# Nanobody mutations against a DUF4919 protein

The target is a DUF4919 domain-containing protein from Parabacteroides.

Target sequence: MARILTGVILFFITNTFTAFAQNEFMQIDYAEMERFVKDERIEYDLLLTRFEQGDPTLSKEEVAQIYYGFPFTNEYNSFALYMNIDKAYSKNDFATALPLIKQELKKNPLSLSLLIKAMTCSIALKDPDLQSYLENTSLRYQQIIQAILATGNGASTETAYKVICVSDEYEIIFKPLQAKSIQQQAILENKYDVFNVKLPTGKTKIFFDISISFRHLQQLQ

Starting nanobody, numbered sequentially along its chain: QVQLVESGGGLVQAGGSLRLSCAASGYTLGIHVMGWFRQAPGKEREGVAAMFIRYGIALYADSVKGRFTISRDKGKNTVYLQMDSLKPEDTATYYCAAVSYDGDGDLVAHWGQGTQVTVSS

All structures and mutation effects here come from computational prediction, not measurement.

## Leucine 29 to phenylalanine

What does an aromatic ring do at this CDR1 position?

Predicted binding is about the same, so the starting nanobody remains the reference, the design to beat. Leucine rests against the target's Ile182 and Gln183, while phenylalanine meets Gln183 and Gln184, apparently an even trade.

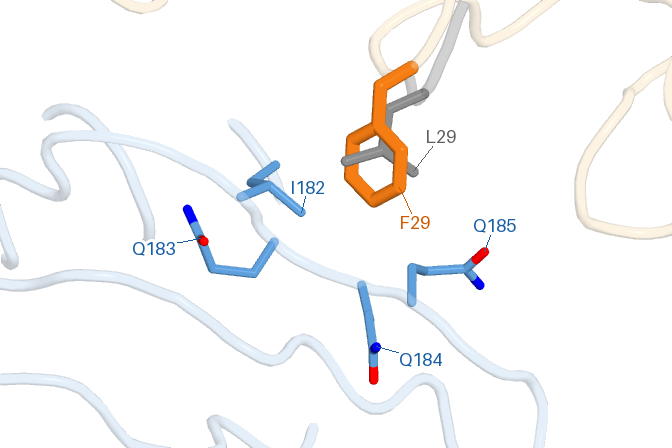
Leucine 29 to phenylalanine, with the old side chain gray, the new one orange and target Ile182 through Gln185 blue. Each close-up shows one of several predicted models, with close polar atoms joined by dashes; the text follows the consensus of the predictions, so the two can differ.

## Isoleucine 57 to leucine

Does moving a side-chain branch matter in CDR2?

This candidate is a poorer predicted binder. Isoleucine lies against target Leu217 and Gln221. The leucine version cannot be placed reliably, so its contacts offer no explanation.

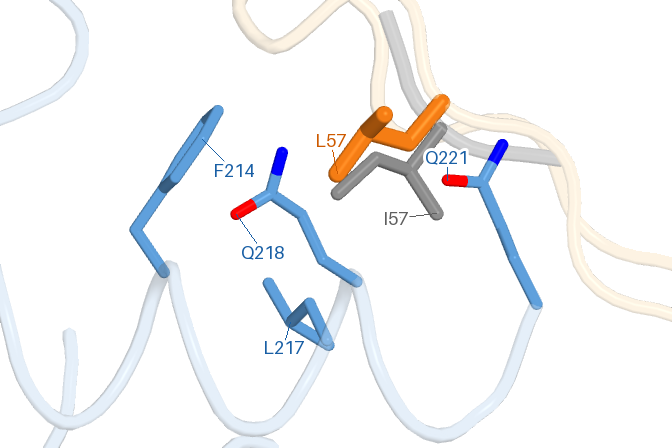
Isoleucine 57 to leucine, with target Phe214, Leu217, Gln218 and Gln221.

## Leucine 29 to asparagine and glycine 103 to asparagine

How do asparagines in CDR1 and CDR3 fare together?

They make a better predicted binder, which becomes the reference. Asn29 only grazes the target strand that leucine leaned on, while Asn103 settles against target Phe174, which glycine hardly reached. Binder Leu107 also gains target Leu81, though binder Arg54 loses its hydrogen bond to target Tyr170. This comparison cannot credit either mutation alone.

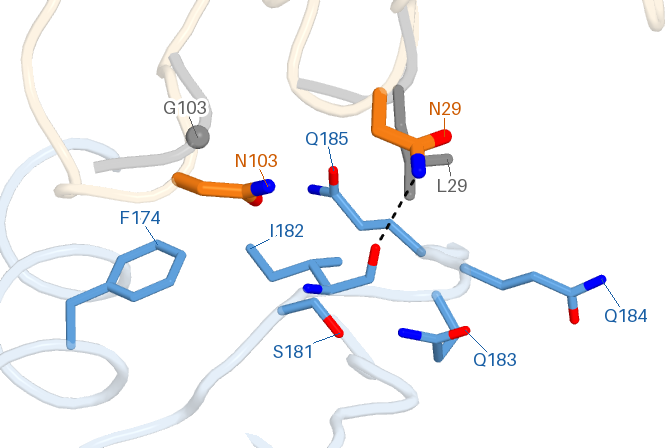
Leucine 29 to asparagine and glycine 103 to asparagine, with target Phe174 and Ser181 through Gln185.

## Glycine 105 to arginine

What happens when this CDR3 glycine gains a long, charged side chain?

The result is a poorer predicted binder. Glycine skims target Tyr170, Glu171 and Phe174. Arginine presses against Phe174, but binder Tyr101 loses target Val166 and Ser167, and binder Asp104 loses its backbone hydrogen bond to target Lys175. The bulk may unsettle the loop.

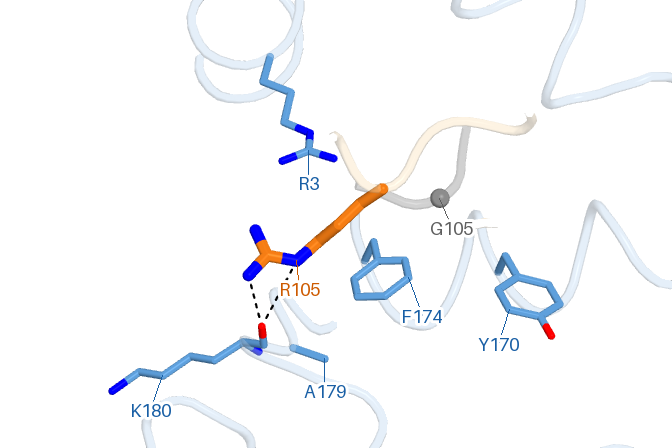
Glycine 105 to arginine, with target Tyr170, Phe174 and Lys180.

## Leucine 59 to arginine

Can a charge replace this CDR2 leucine?

The candidate is a far poorer predicted binder. Leucine sits against target Phe79, Leu220 and Gln221, whereas arginine only brushes Phe79 and Leu220. This largely nonpolar patch probably offers little to a group that is costly to remove from water.

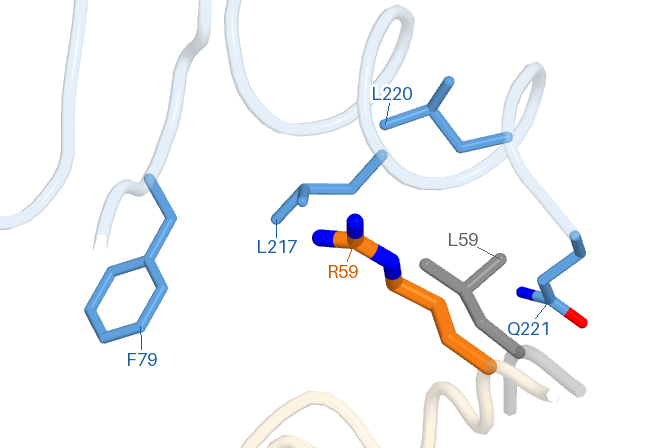
Leucine 59 to arginine, with target Phe79, Leu217, Leu220 and Gln221.

## Glycine 56 to asparagine

What does a small polar side chain do here in CDR2?

It gives a better predicted binder and is carried forward. Neither residue touches the target consistently, so the effect is probably indirect, perhaps through loop shape. Binder Arg54 gains a hydrogen bond to target Gln185 and close contact with Ala186 and Asp193, while binder Tyr55 loses target Ile210.

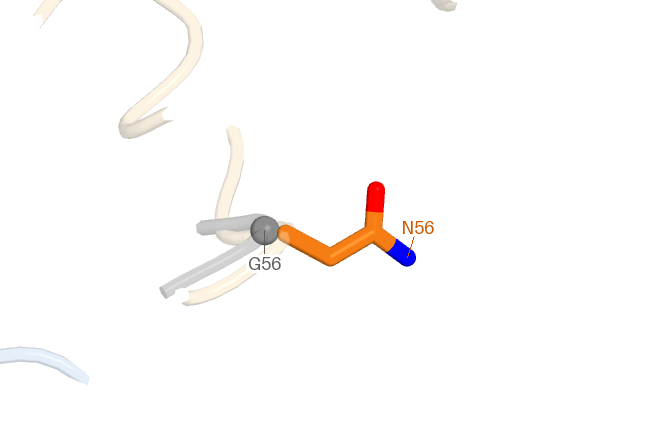
Glycine 56 to asparagine, with no target residue near enough to draw.

## Phenylalanine 52 to valine and aspartate 106 to tyrosine

What if CDR2 loses a ring and CDR3 gains one?

A far poorer predicted binder results. Valine keeps phenylalanine's contact with target Phe79 but not Leu217. Tyrosine touches target Lys117 and hydrogen-bonds to Thr6. It removes aspartate's like-charge pairing with target Glu171, but also the salt bridge to Lys117. Either mutation could be responsible.

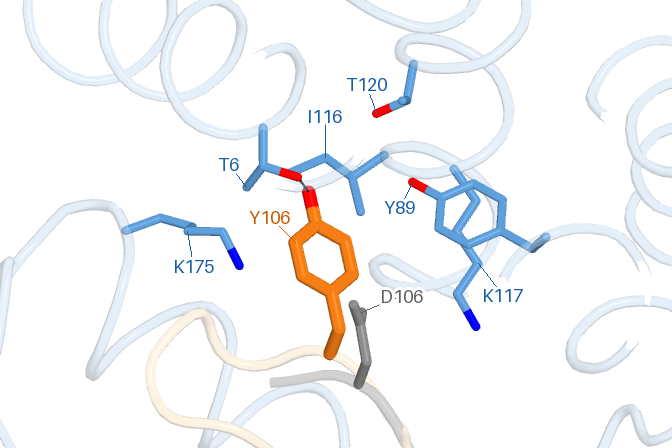
Aspartate 106 to tyrosine, with target Thr6, Lys117 and Lys175.

## Asparagine 29 to leucine

How does the original CDR1 residue perform in the current reference?

The reverted nanobody is a poorer predicted binder. Leucine lies along target Ile182, Gln183 and Gln184, engaging the strand more than asparagine does, yet binder Arg54 loses its hydrogen bond to target Gln185 and its packing with Ala186 and Asp193. Asn29 therefore contributes in its own right, possibly by leaving CDR2 better seated.

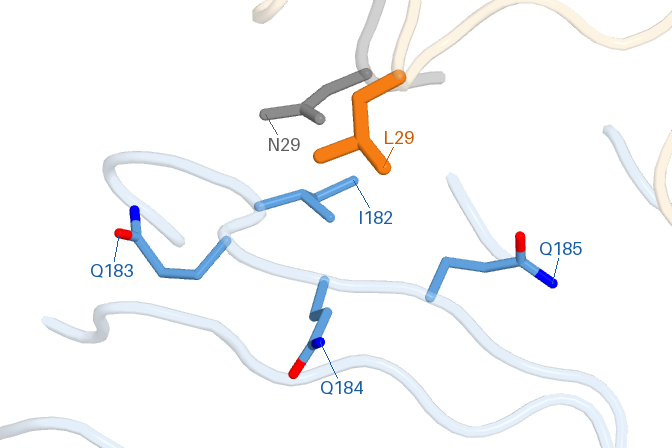
Asparagine 29 to leucine, with target Ile182 through Gln185.

## Glycine 105 to leucine

Does a nonpolar side chain suit this CDR3 position?

This is a far poorer predicted binder. Leucine turns glycine's light touch on target Phe174 into packing and adds a backbone hydrogen bond to Lys175, but binder Arg54 loses contacts with target Gln185, Ala186 and Ile187. Since arginine also does worse, glycine's smallness or flexibility seems to matter.

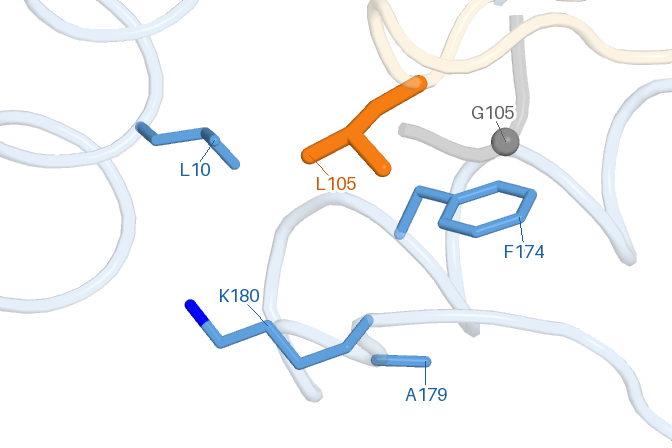
Glycine 105 to leucine, with the old binder overlaid on the new pose beside target Phe174, Ala179 and Lys180.

## Tyrosine 55 to tryptophan and aspartate 104 to proline

What comes of a larger ring in CDR2 and a stiffer CDR3?

The pair makes a far poorer predicted binder. Tryptophan retains tyrosine's nonpolar partners but lacks its hydrogen bond to target Asp193. Proline gives up aspartate's backbone hydrogen bond to target Lys175, and binder Arg54 loses contacts too. The two mutations' effects cannot be separated.

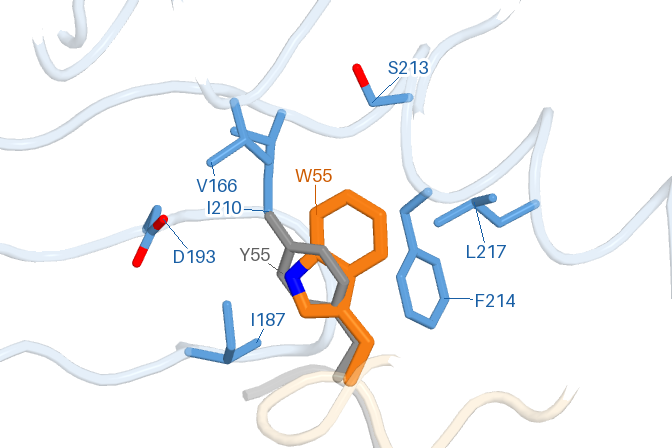
Tyrosine 55 to tryptophan, with target Val166, Ile187, Asp193 and Phe214.

## Isoleucine 57 to proline and leucine 107 to tyrosine

How does a CDR2 proline combine with a CDR3 tyrosine?

The combination is a far poorer predicted binder, and its pose shifts. In the reference, isoleucine meets target Phe214, Leu217, Gln218 and Gln221, while proline finds no lasting partner. Binder position 107 trades target Leu81 for Ser167. Lost packing along the target helix is a plausible cause, though neither mutation is tested alone.

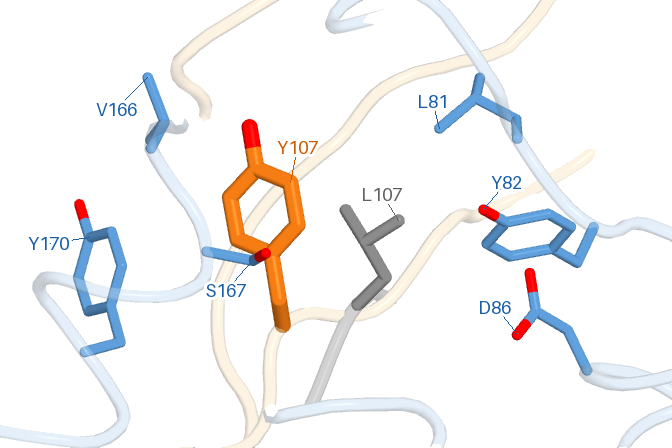
Leucine 107 to tyrosine, with target Leu81, Ser167 and Tyr170.

## Tyrosine 55 to leucine

Can an aliphatic side chain stand in for this CDR2 ring?

Leucine yields a poorer predicted binder. It keeps target Ile187 and Phe214 but loses Val166, Leu217 and the hydrogen bond to Asp193. Neighboring binder Arg54 also sheds contacts. Tyrosine's reach and polar tip may both count.

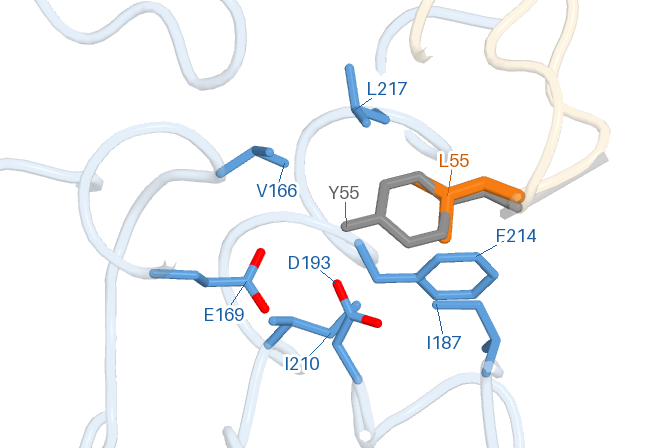
Tyrosine 55 to leucine, with target Val166, Ile187, Asp193 and Leu217.

## Aspartate 102 to threonine

What follows from removing this CDR3 charge?

The candidate is a poorer predicted binder. Both residues scarcely reach target Phe174, so local contacts do not explain it. The cost may be indirect, since binder Tyr55 loses its hydrogen bond to target Asp193 and binder Arg54 loses some packing.

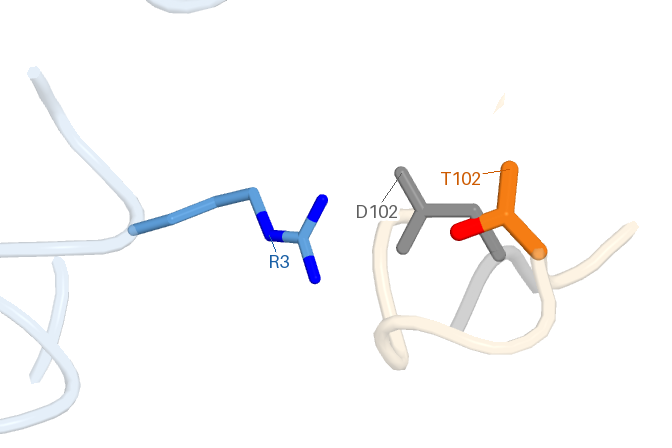
Aspartate 102 to threonine, with target Arg3.

## Valine 99 to phenylalanine

What does a larger hydrophobic residue do early in CDR3?

It produces a better predicted binder, now the reference. Valine touches target Met83, whereas phenylalanine lies against Leu81. The ring may fit this nonpolar surface more fully.

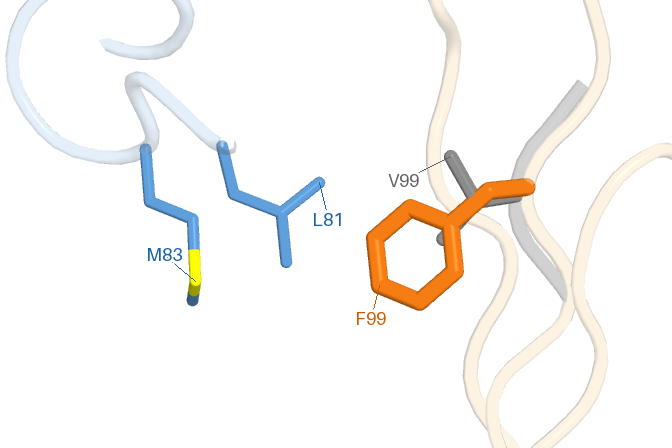
Valine 99 to phenylalanine, with target Leu81 and Met83.

## Tyrosine 55 to phenylalanine

Does the hydroxyl on this CDR2 ring make a difference?

Without it, the nanobody is a poorer predicted binder. Phenylalanine still meets target Val166, Phe214 and Leu217, but swaps Ile187 for Ile210 and cannot hydrogen-bond to Asp193. Binder Arg54 also loses its salt bridge to target Glu169. Every replacement tried for Tyr55 lacks the Asp193 bond, suggesting that it helps anchor the loop.

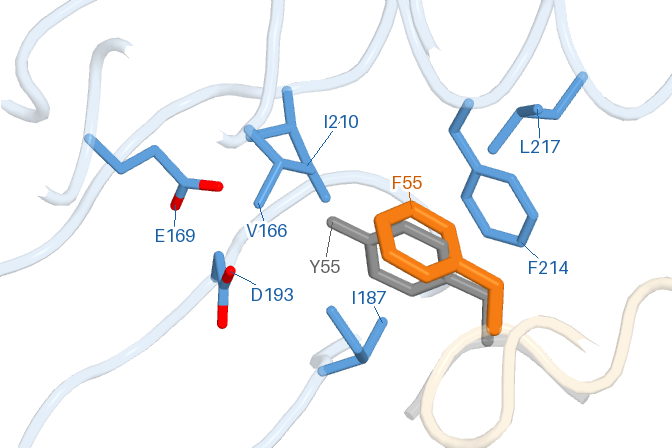
Tyrosine 55 to phenylalanine, with target Glu169, Ile187, Asp193 and Ile210.

## Histidine 32 to lysine and tyrosine 101 to leucine

How do flexible side chains compare with rings in CDR1 and CDR3?

Together they give a far poorer predicted binder. Lysine leaves histidine's partners, target Phe79 and Val166, for Tyr170 and a hydrogen bond to Gln185. Leucine keeps target Tyr170 but loses Val166 and Ser167. Their shared retreat from Val166 may matter, but neither mutation can be singled out.

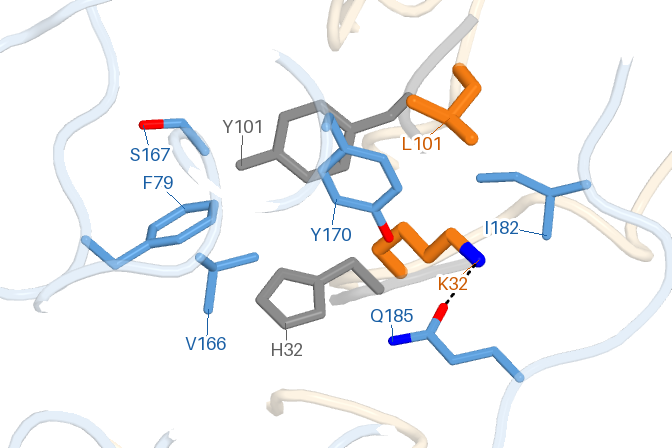
Histidine 32 to lysine and tyrosine 101 to leucine, with target Phe79, Val166, Tyr170 and Gln185.

## Which design comes out ahead?

The best carries leucine 29 to asparagine, glycine 56 to asparagine, valine 99 to phenylalanine and glycine 103 to asparagine. It is a far better predicted binder than the start, and its interface is modelled with confidence.

Final sequence: QVQLVESGGGLVQAGGSLRLSCAASGYTNGIHVMGWFRQAPGKEREGVAAMFIRYNIALYADSVKGRFTISRDKGKNTVYLQMDSLKPEDTATYYCAAFSYDNDGDLVAHWGQGTQVTVSS

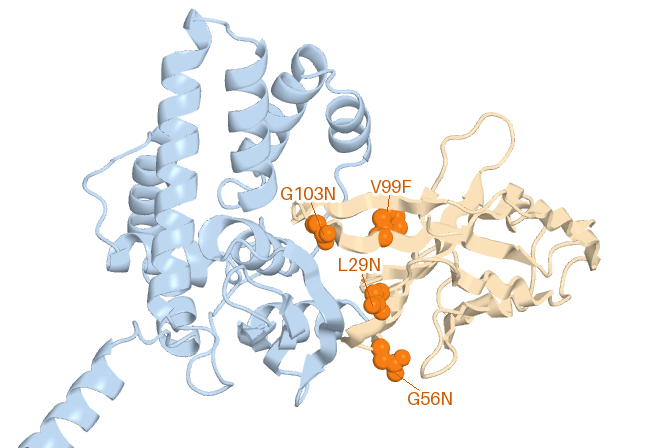
The final complex, with the target pale blue, the binder pale orange and the mutated side chains as orange spheres.

## What does this target want from a binder?

The predictions favor a CDR2 that combines polar anchors with hydrophobic packing. Binder Arg54 supplies a positive charge for target Glu169 and Asp193, while binder Tyr55 offers a ring to the nonpolar surface and a hydroxyl to Asp193. The binder's hydrophobic Phe52, Ile57 and Leu59 cover target Phe79 and the stretch from Phe214 to Gln221.

In the other loops, they favor the rings of His32 and Tyr101 near target Val166, and Phe99 against target Leu81. Asparagine suits binder position 29, where it ultimately hydrogen-bonds to the backbone of target Gln183, and position 56, outside direct contact. Binder Asn103 meets target Phe174 and the Lys180 backbone, although its separate benefit is untested.

The predictions discourage a positive charge at binder position 59, bulk at Gly105, and replacing Tyr55, Ile57 or Asp102. Extra contact at a mutated site is not enough, as several candidates gain it while loosening Arg54 or Tyr101 and end up as poorer predicted binders.